Mutating a helical minibinder against a Chondromyces STAS/SEC14 domain-containing protein

The starting design is a 75-residue minibinder that lays its first and third helices against a STAS/SEC14 domain-containing protein from Chondromyces. All structures and binding outcomes here come from prediction rather than measurement.

Target sequence: MTGSPRPITTVRIGLHSLTLEQPDIIVSRANGGFSEPEMMALLMTVAEWVGMHGRLFWIADISRIGPICPEARRATAGIGKRTGISGCAIFGGSFQQRLITTLTVTAAKLLRTQELAPITYVPTEADARLWVSDLRNRLDLELHRASA

Starting binder: SEREFILALSKYFTPYVIGKLSGKLTEEIAEKKKKKFKKKLRKKFPDYADKVDEAYDTAKEIFDEAYEVLEEEEQ

Co-folded model of the target and the binder:
């Protein structure tokens, strides 16, 4: 049973954190660089939570992200298929990190991984939450139309 | 703007990968296209002119990795 503020479960992966905000939001907060084992642990935890809770939306804070090794970067290919998330909004980071993340998402589409979930970059956490809210509403409307 | 600058890179590199997979994009053609693209990018996005070389190399690395995965899958 969810309480009056949204219940929060936080997992640490190295210096990074991953938080489940009931009912349907995952927030990751990067702190420092990502190794391949850390990235895999992150993705596996997200996938586990999707399996337990169904539809989840992911907000990724990369404001404090450090270097991502090439192996960790490749692990993010097919992030939607690997995790089953319904959408992902990324915010923060330096110019170089915003460049890398945006282009990695775009290149992943060429791999014909089933990126069923939309993934986007936005400037701020507030923008990420608005984007998720809009996506949730759009998906809810599509579901209602399909039942009619 | 920054979003438009990054989008221009992805619009360039998407057909770059397709051209490499098809065998239609030789190294000689790619080098000529690189020079023309960088010149256009600096002109259209003067605020990012000093970042063009590094951004191009970063984008190329990312999209070449995608090409290599796709090429291996065509066994």
């Amino acid at each position: 049973m969810t309480g009056s503020p949204r219940p929060i479960t936080t997992v640490r992966i190295g210096l990074h954190s991953l938080t489940l905000e009931q009912p349907d939001i995952i927030v990751s907060r990067a702190n420092g660089g990502f190794s391949e084992p850390e990235m895999m642990a992150l993705l596996m935890t997200v996938a586990e939570w999707v399996g337990m809770h169904g539809r989840l939306f992911w907000i990724a804070d990369i404001s404090r992200i450090g270097p991502i090794c090439p192996e960790a970067r490749r692990a993010t290919a097919g992030i939607g298929k690997r995790t089953g998330i319904s959408g992902c909004a990324i915010f923060g980071g330096s110019f170089q990190q915003r460049l890398i993340t945006t282009l990695t998402v775009t290149a992943a589409k060429l791999l014909r991984t089933q990126e069923l979930a939309p993934i986007t970059y936005v400037p701020t956490e507030a923008d990420a939450r608005l984007w998720v809210s809009d996506l949730r509403n759009r998906l809810d409307l599509e579901l209602h139309r399909a039942s009619a | 703007s920054e979003r438009e600058f990054i989008l221009a890179l992805s619009k360039y590199f998407t057909p770059y990968v397709i051209g490499k997979l098809s065998g239609k994009l030789t190294e000689e053609i790619a080098e000529k296209k690189k020079k023309k693209f960088k010149k256009k990018l600096r002109k259209k996005f003067p605020d990012y002119a000093d970042k063009v070389d590094e951004a191009y190399d970063t984008a190329k690395e990312i999209f070449d990795e995608a090409y290599e995965v796709l090429e291996e899958e065509e066994q």

The binder covers a largely hydrophobic helix running from target F95 to L111. Binder F5, Y48 and K51 surround target F95, while binder I6, T58, I62 and F63 cover the middle, around target L99 and L103. Binder V17, A66, V69 and L70 meet the far end, at target L110 and L111. Along the edges, binder E2 pairs with target R98, and binder E61 and E65 with target R73, E65 also reaching R74. This design is the current lead, and each variant is built on and compared with the lead of the moment. Mutations always refer to the binder.

The first variant combines I62F and F63Q. I62 rests on target I100 and L103, and F63 on target L103, T106, A107 and L110. The predicted effect is strongly negative, with no reliable placement of the binder. Extra bulk beside a new polar group probably suits this greasy surface poorly.

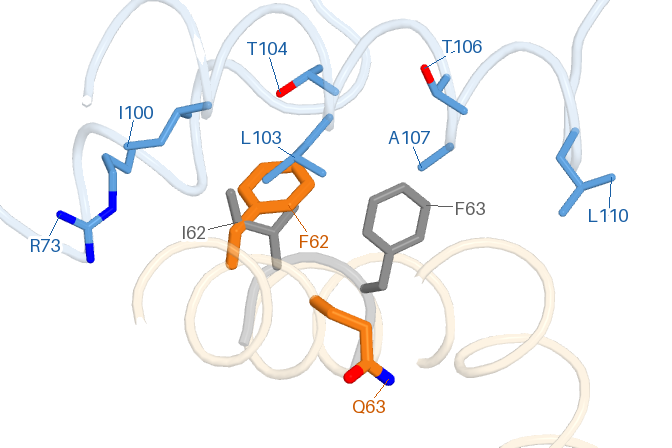
I62F and F63Q near target I100, L103, A107 and L110, with old side chains gray, new ones orange and target residues blue. Each close-up shows one of several predicted models, with close polar atoms joined by dashes; the description keeps to bonds found in a majority of the models.

Next come E54L, E65P and A66R. E54 grazes target Q96, E65 pairs with target R73 and R74, and A66 touches target L111. The modelled interaction gets weaker. L54 packs against Q96, but P65 and R66 find no lasting partner, the binder shifts, and its L70 leaves the target. Proline removes a charge and may also distort helix 3.

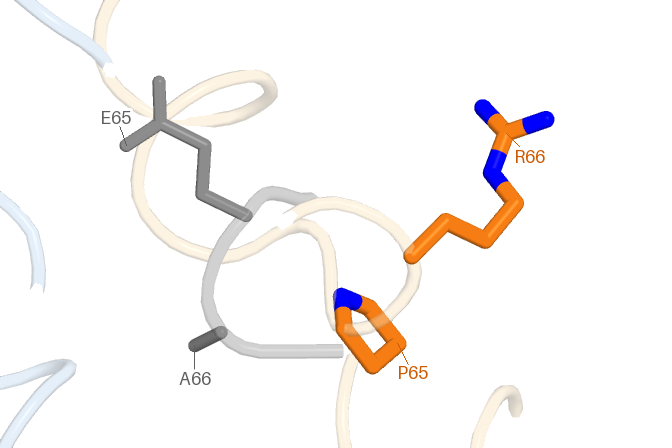
E65P and A66R, with the old binder laid onto the new pose and no target residue near enough to draw.

I6V, L9Q and E65Y alter both contacting helices. I6 lies on target L99, T102 and L103, L9 skims the same two leucines, and E65 holds its arginine pair. The modelled interaction gets much weaker, and the pose becomes uncertain. Thinner hydrophobic packing and lost salt bridges could both contribute.

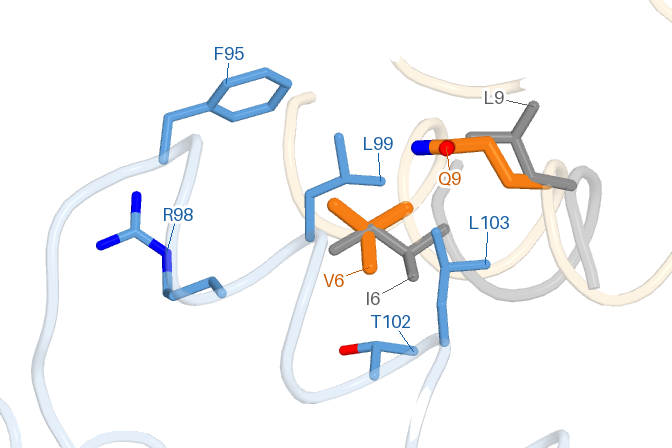
I6V and L9Q beside target L99, T102 and L103.

Another variant brings in two aromatics, E2Y and L9F. E2 touches target F95 and pairs with R98, while L9 makes only glancing contact. The predicted effect is sharply negative, leaving no dependable pose. Tyrosine cannot replace the charge, and phenylalanine may crowd the interface.

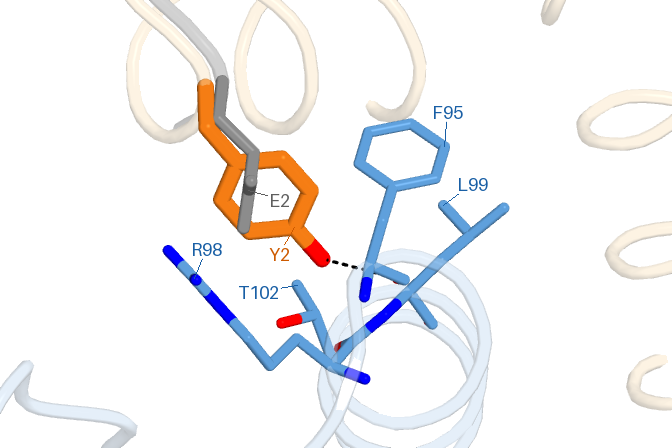
E2Y near target F95 and R98.

F5W, K51L and I62W follow. F5 and K51 both lean on target F95, and I62 on target I100 and L103. Here the modelled interaction gets far weaker. W5 and L51 keep F95, with L51 adding Q96, but W62 now hydrogen-bonds to target T76 and packs against A77, T104, A107 and A108. The binder shifts, and its T58 loses target Q96 and L99. The large ring may gain its contacts at the expense of the original fit.

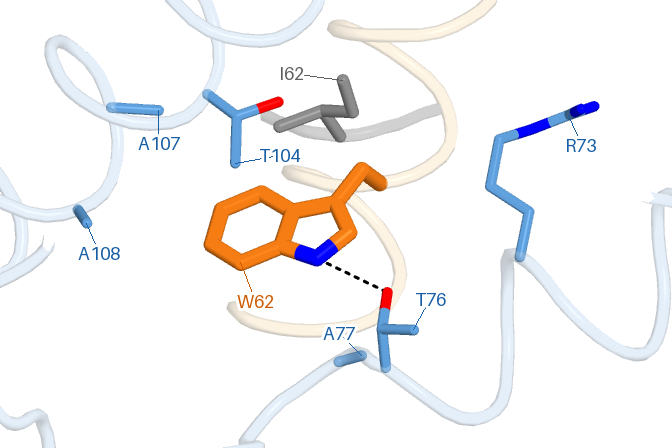
I62W among target T76, A77, T104, A107 and A108, with the old binder laid onto the new pose.

In F5L, E61N and E73L, the outgoing residues respectively pack on target F95, pair with target R73 and brush target L111. The predicted effect is negative. L5 still meets F95, but binder N61 and L73 make no consistent contact. A smaller side chain against F95 or the missing salt bridge might account for it.

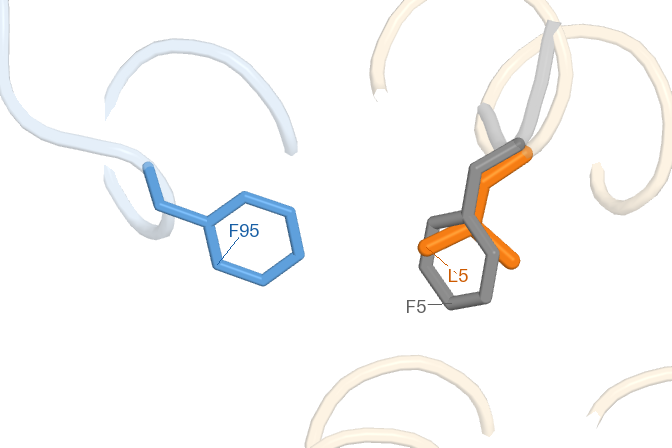
F5L against target F95.

S10K, K51T and A59R replace residues that sit on target T106, on target F95 and just within reach of target L103. The modelled interaction gets much weaker, without a trustworthy pose. Long charged side chains probably fit badly where two small ones faced the target helix.

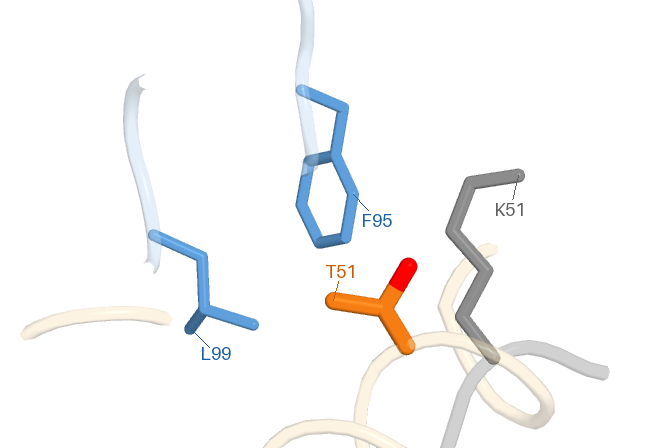
K51T near target F95 and L99, with the variant laid onto the earlier pose.

I6A shortens the residue covering target L99, T102 and L103, and A59Q lengthens one that scarcely reaches L103. Again the predicted effect is strongly negative and the binder has no clear position. Alanine may leave a hollow, while glutamine may push a polar group into the hydrophobic patch.

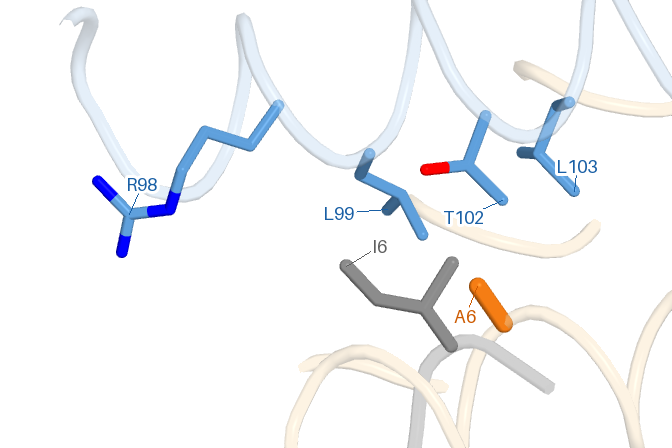
I6A beside target L99, T102 and L103.

F45Y, K51R and A55I are tried together. F45 has no regular partner, K51 leans on target F95, and A55 grazes target L99. The predicted effect is about neutral, so the current lead stays. R51 keeps F95 and hydrogen-bonds to target Q96, and I55 packs on F95 and L99. Binder T58 loses Q96 and L99, however, which suggests a trade of contacts.

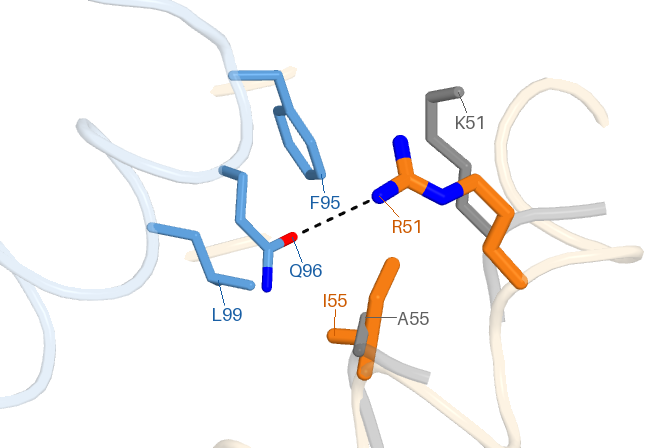
K51R and A55I near target F95, Q96 and L99.

The next variant carries R3L, V17A and K34Y. Of the old residues only V17 holds a contact, with target L110. The modelled interaction gets much stronger, and this becomes the current lead, with all three mutations kept. L3 packs against I119 and Y121 on a target strand, and binder E2 and I6 also reach Y121. Neither A17 nor Y34 has a steady partner, and some packing at the far end is lost. Extending hydrophobic coverage onto the strand is a plausible explanation, although R3L is not tested alone.

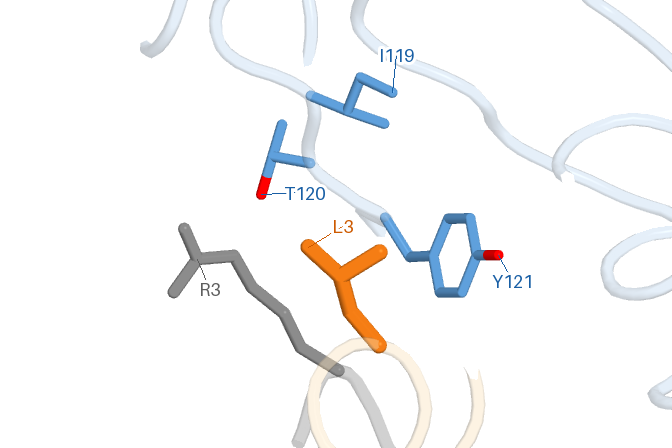
R3L beside target I119, T120 and Y121, with the old binder laid onto the new pose.

On this lead come I6V, E65S and E68V. I6 now touches target F95, L99, T102 and Y121, E65 meets target P70 and pairs with R73, and E68 pairs with target R74. The predicted effect is heavily negative. V6 keeps only L99 and T102, S65 and V68 merely skim R74, and binder L3 loses target I119. Reduced strand contact and the loss of both salt bridges are likely costs.

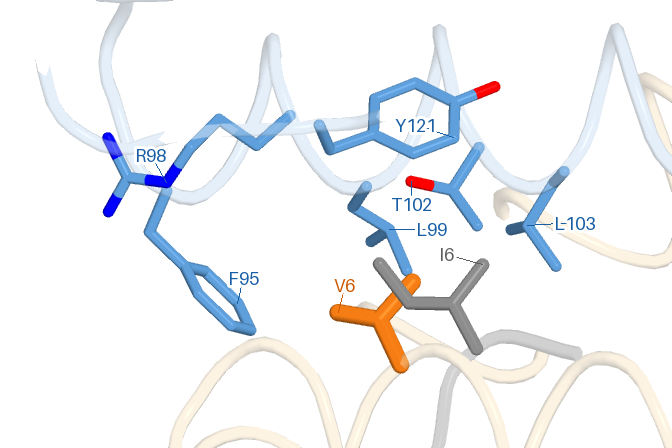
I6V among target F95, L99, T102 and Y121.

T58I and E61K change two neighbours on helix 3. T58 hydrogen-bonds to target Q96 and touches L99, and E61 pairs with target R73. The modelled interaction is essentially unchanged, and neither mutation is kept. I58 packs against Q96 and L99, while K61 sets a positive charge beside R73. Better packing may be offsetting repulsion.

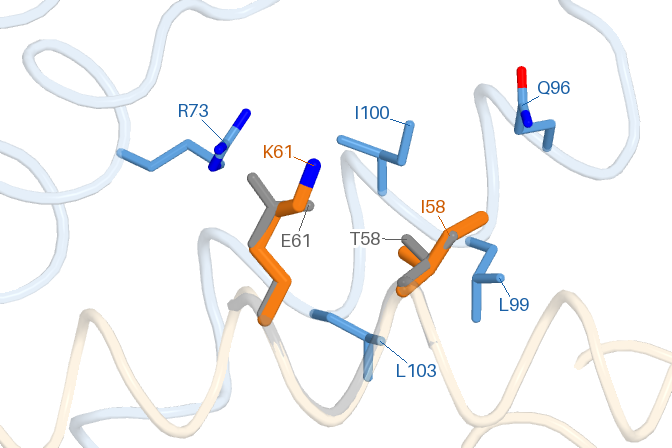
T58I and E61K near target R73, Q96 and L99.

E2I, P15N and A55V come next. E2 touches target F95 and Y121 and pairs with R98, P15 has no steady partner, and A55 grazes target L99. The predicted effect is strongly negative, and no convincing pose emerges. As with E2Y, the charge facing R98 is gone, making it a reasonable suspect.

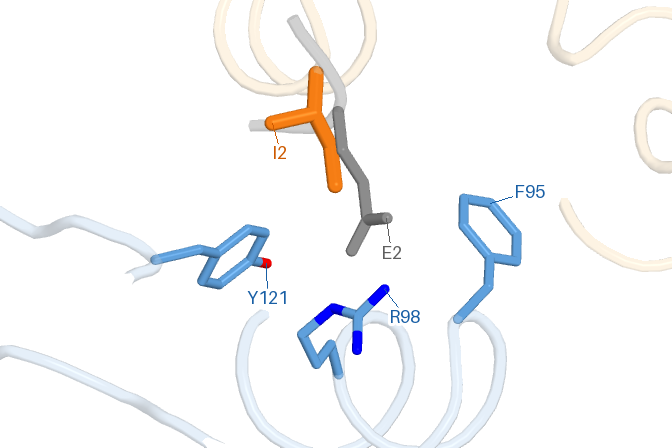
E2I near target F95, R98 and Y121, with the variant laid onto the earlier pose.

P15K is then paired with T58I. P15 stays clear of the target, while T58 holds its hydrogen bond to target Q96 and its contact with L99. The modelled interaction gets stronger, and both mutations enter the current lead. I58 again packs on Q96 and L99, this time with binder E61 intact. K15 makes no lasting contact, but binder T14 gains target L110 as binder F63 loses it. Removing proline may settle helix 1, and isoleucine may suit the hydrophobic surface, but their shares cannot be separated.

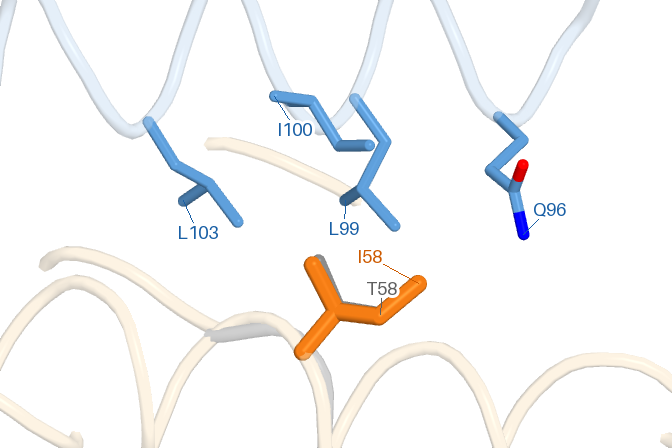
T58I beside target Q96, L99, I100 and L103.

Next are S10V, Y34K and V69A. S10 hydrogen-bonds to target T106, Y34 lies away from the target on helix 2, and V69 rests on target R74 and A77. The modelled interaction gets far weaker. V10 touches T106 without the hydrogen bond, and A69 keeps only A77. These losses may matter, as may an effect of K34 on the fold that the contacts cannot show.

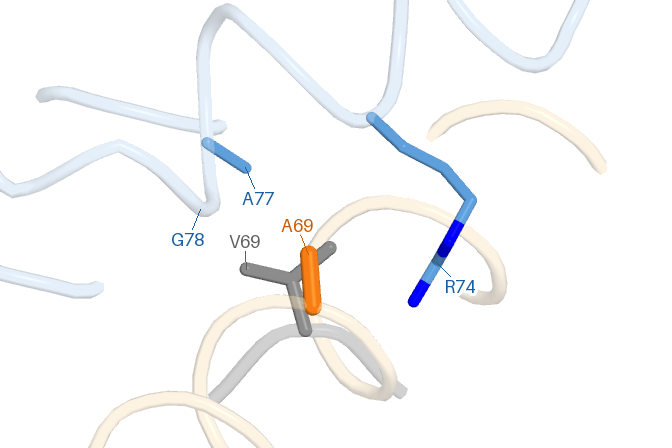
V69A near target R74, A77 and G78.

A8S, T14K and F63Y form another variant. A8 has no regular partner, T14 touches target L110, and F63 covers target A107 and L111. The predicted effect is roughly neutral, and the lead stands. Y63 preserves both contacts, suggesting room for a hydroxyl, while K14 only brushes target L110, L111 and T113.

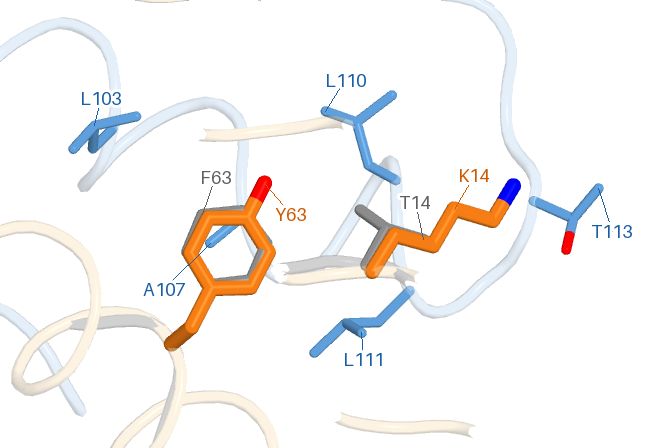
F63Y and T14K near target A107, L110, L111 and T113.

The best design overall carries R3L, P15K, V17A, K34Y and T58I. Its modelled interaction is much stronger than that of the start, and its interface is predicted with confidence.

Final binder: SELEFILALSKYFTKYAIGKLSGKLTEEIAEKKYKKFKKKLRKKFPDYADKVDEAYDIAKEIFDEAYEVLEEEEQ

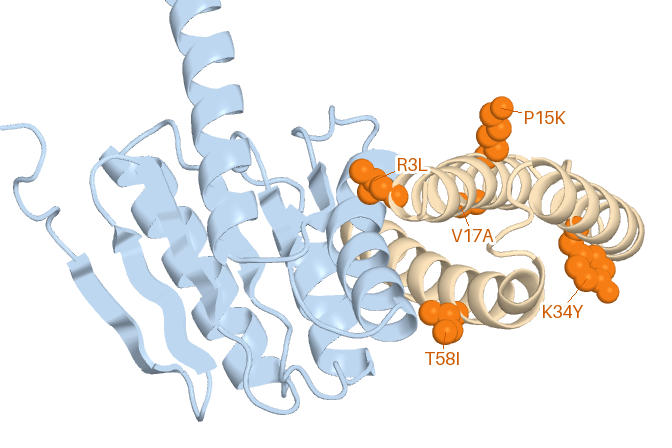
The final complex, with the target pale blue, the binder pale orange and the side chains that differ from the start as orange spheres.

For this target, the predictions favor a hydrophobic center bordered by acidic residues, though every mutation was judged in company. Binder I6, I58 and I62 cover target L99, I100 and L103, and binder L3 extends that coverage to target I119 and Y121. Binder F5, Y48 and a long side chain at 51 enclose target F95, while an aromatic at 63 covers target A107 and L111. Small residues appear to suit binder positions 10 and 59, with serine at 10 hydrogen-bonding to target T106. At the rim, binder E2 pairs with target R98, binder E61 and E65 with target R73, binder E68 and E72 with target R74, and binder E73 with target R112.

The predictions argue against shrinking binder I6, placing an aromatic at 62, putting long polar side chains at 59, or giving up the glutamates at 2 and 65.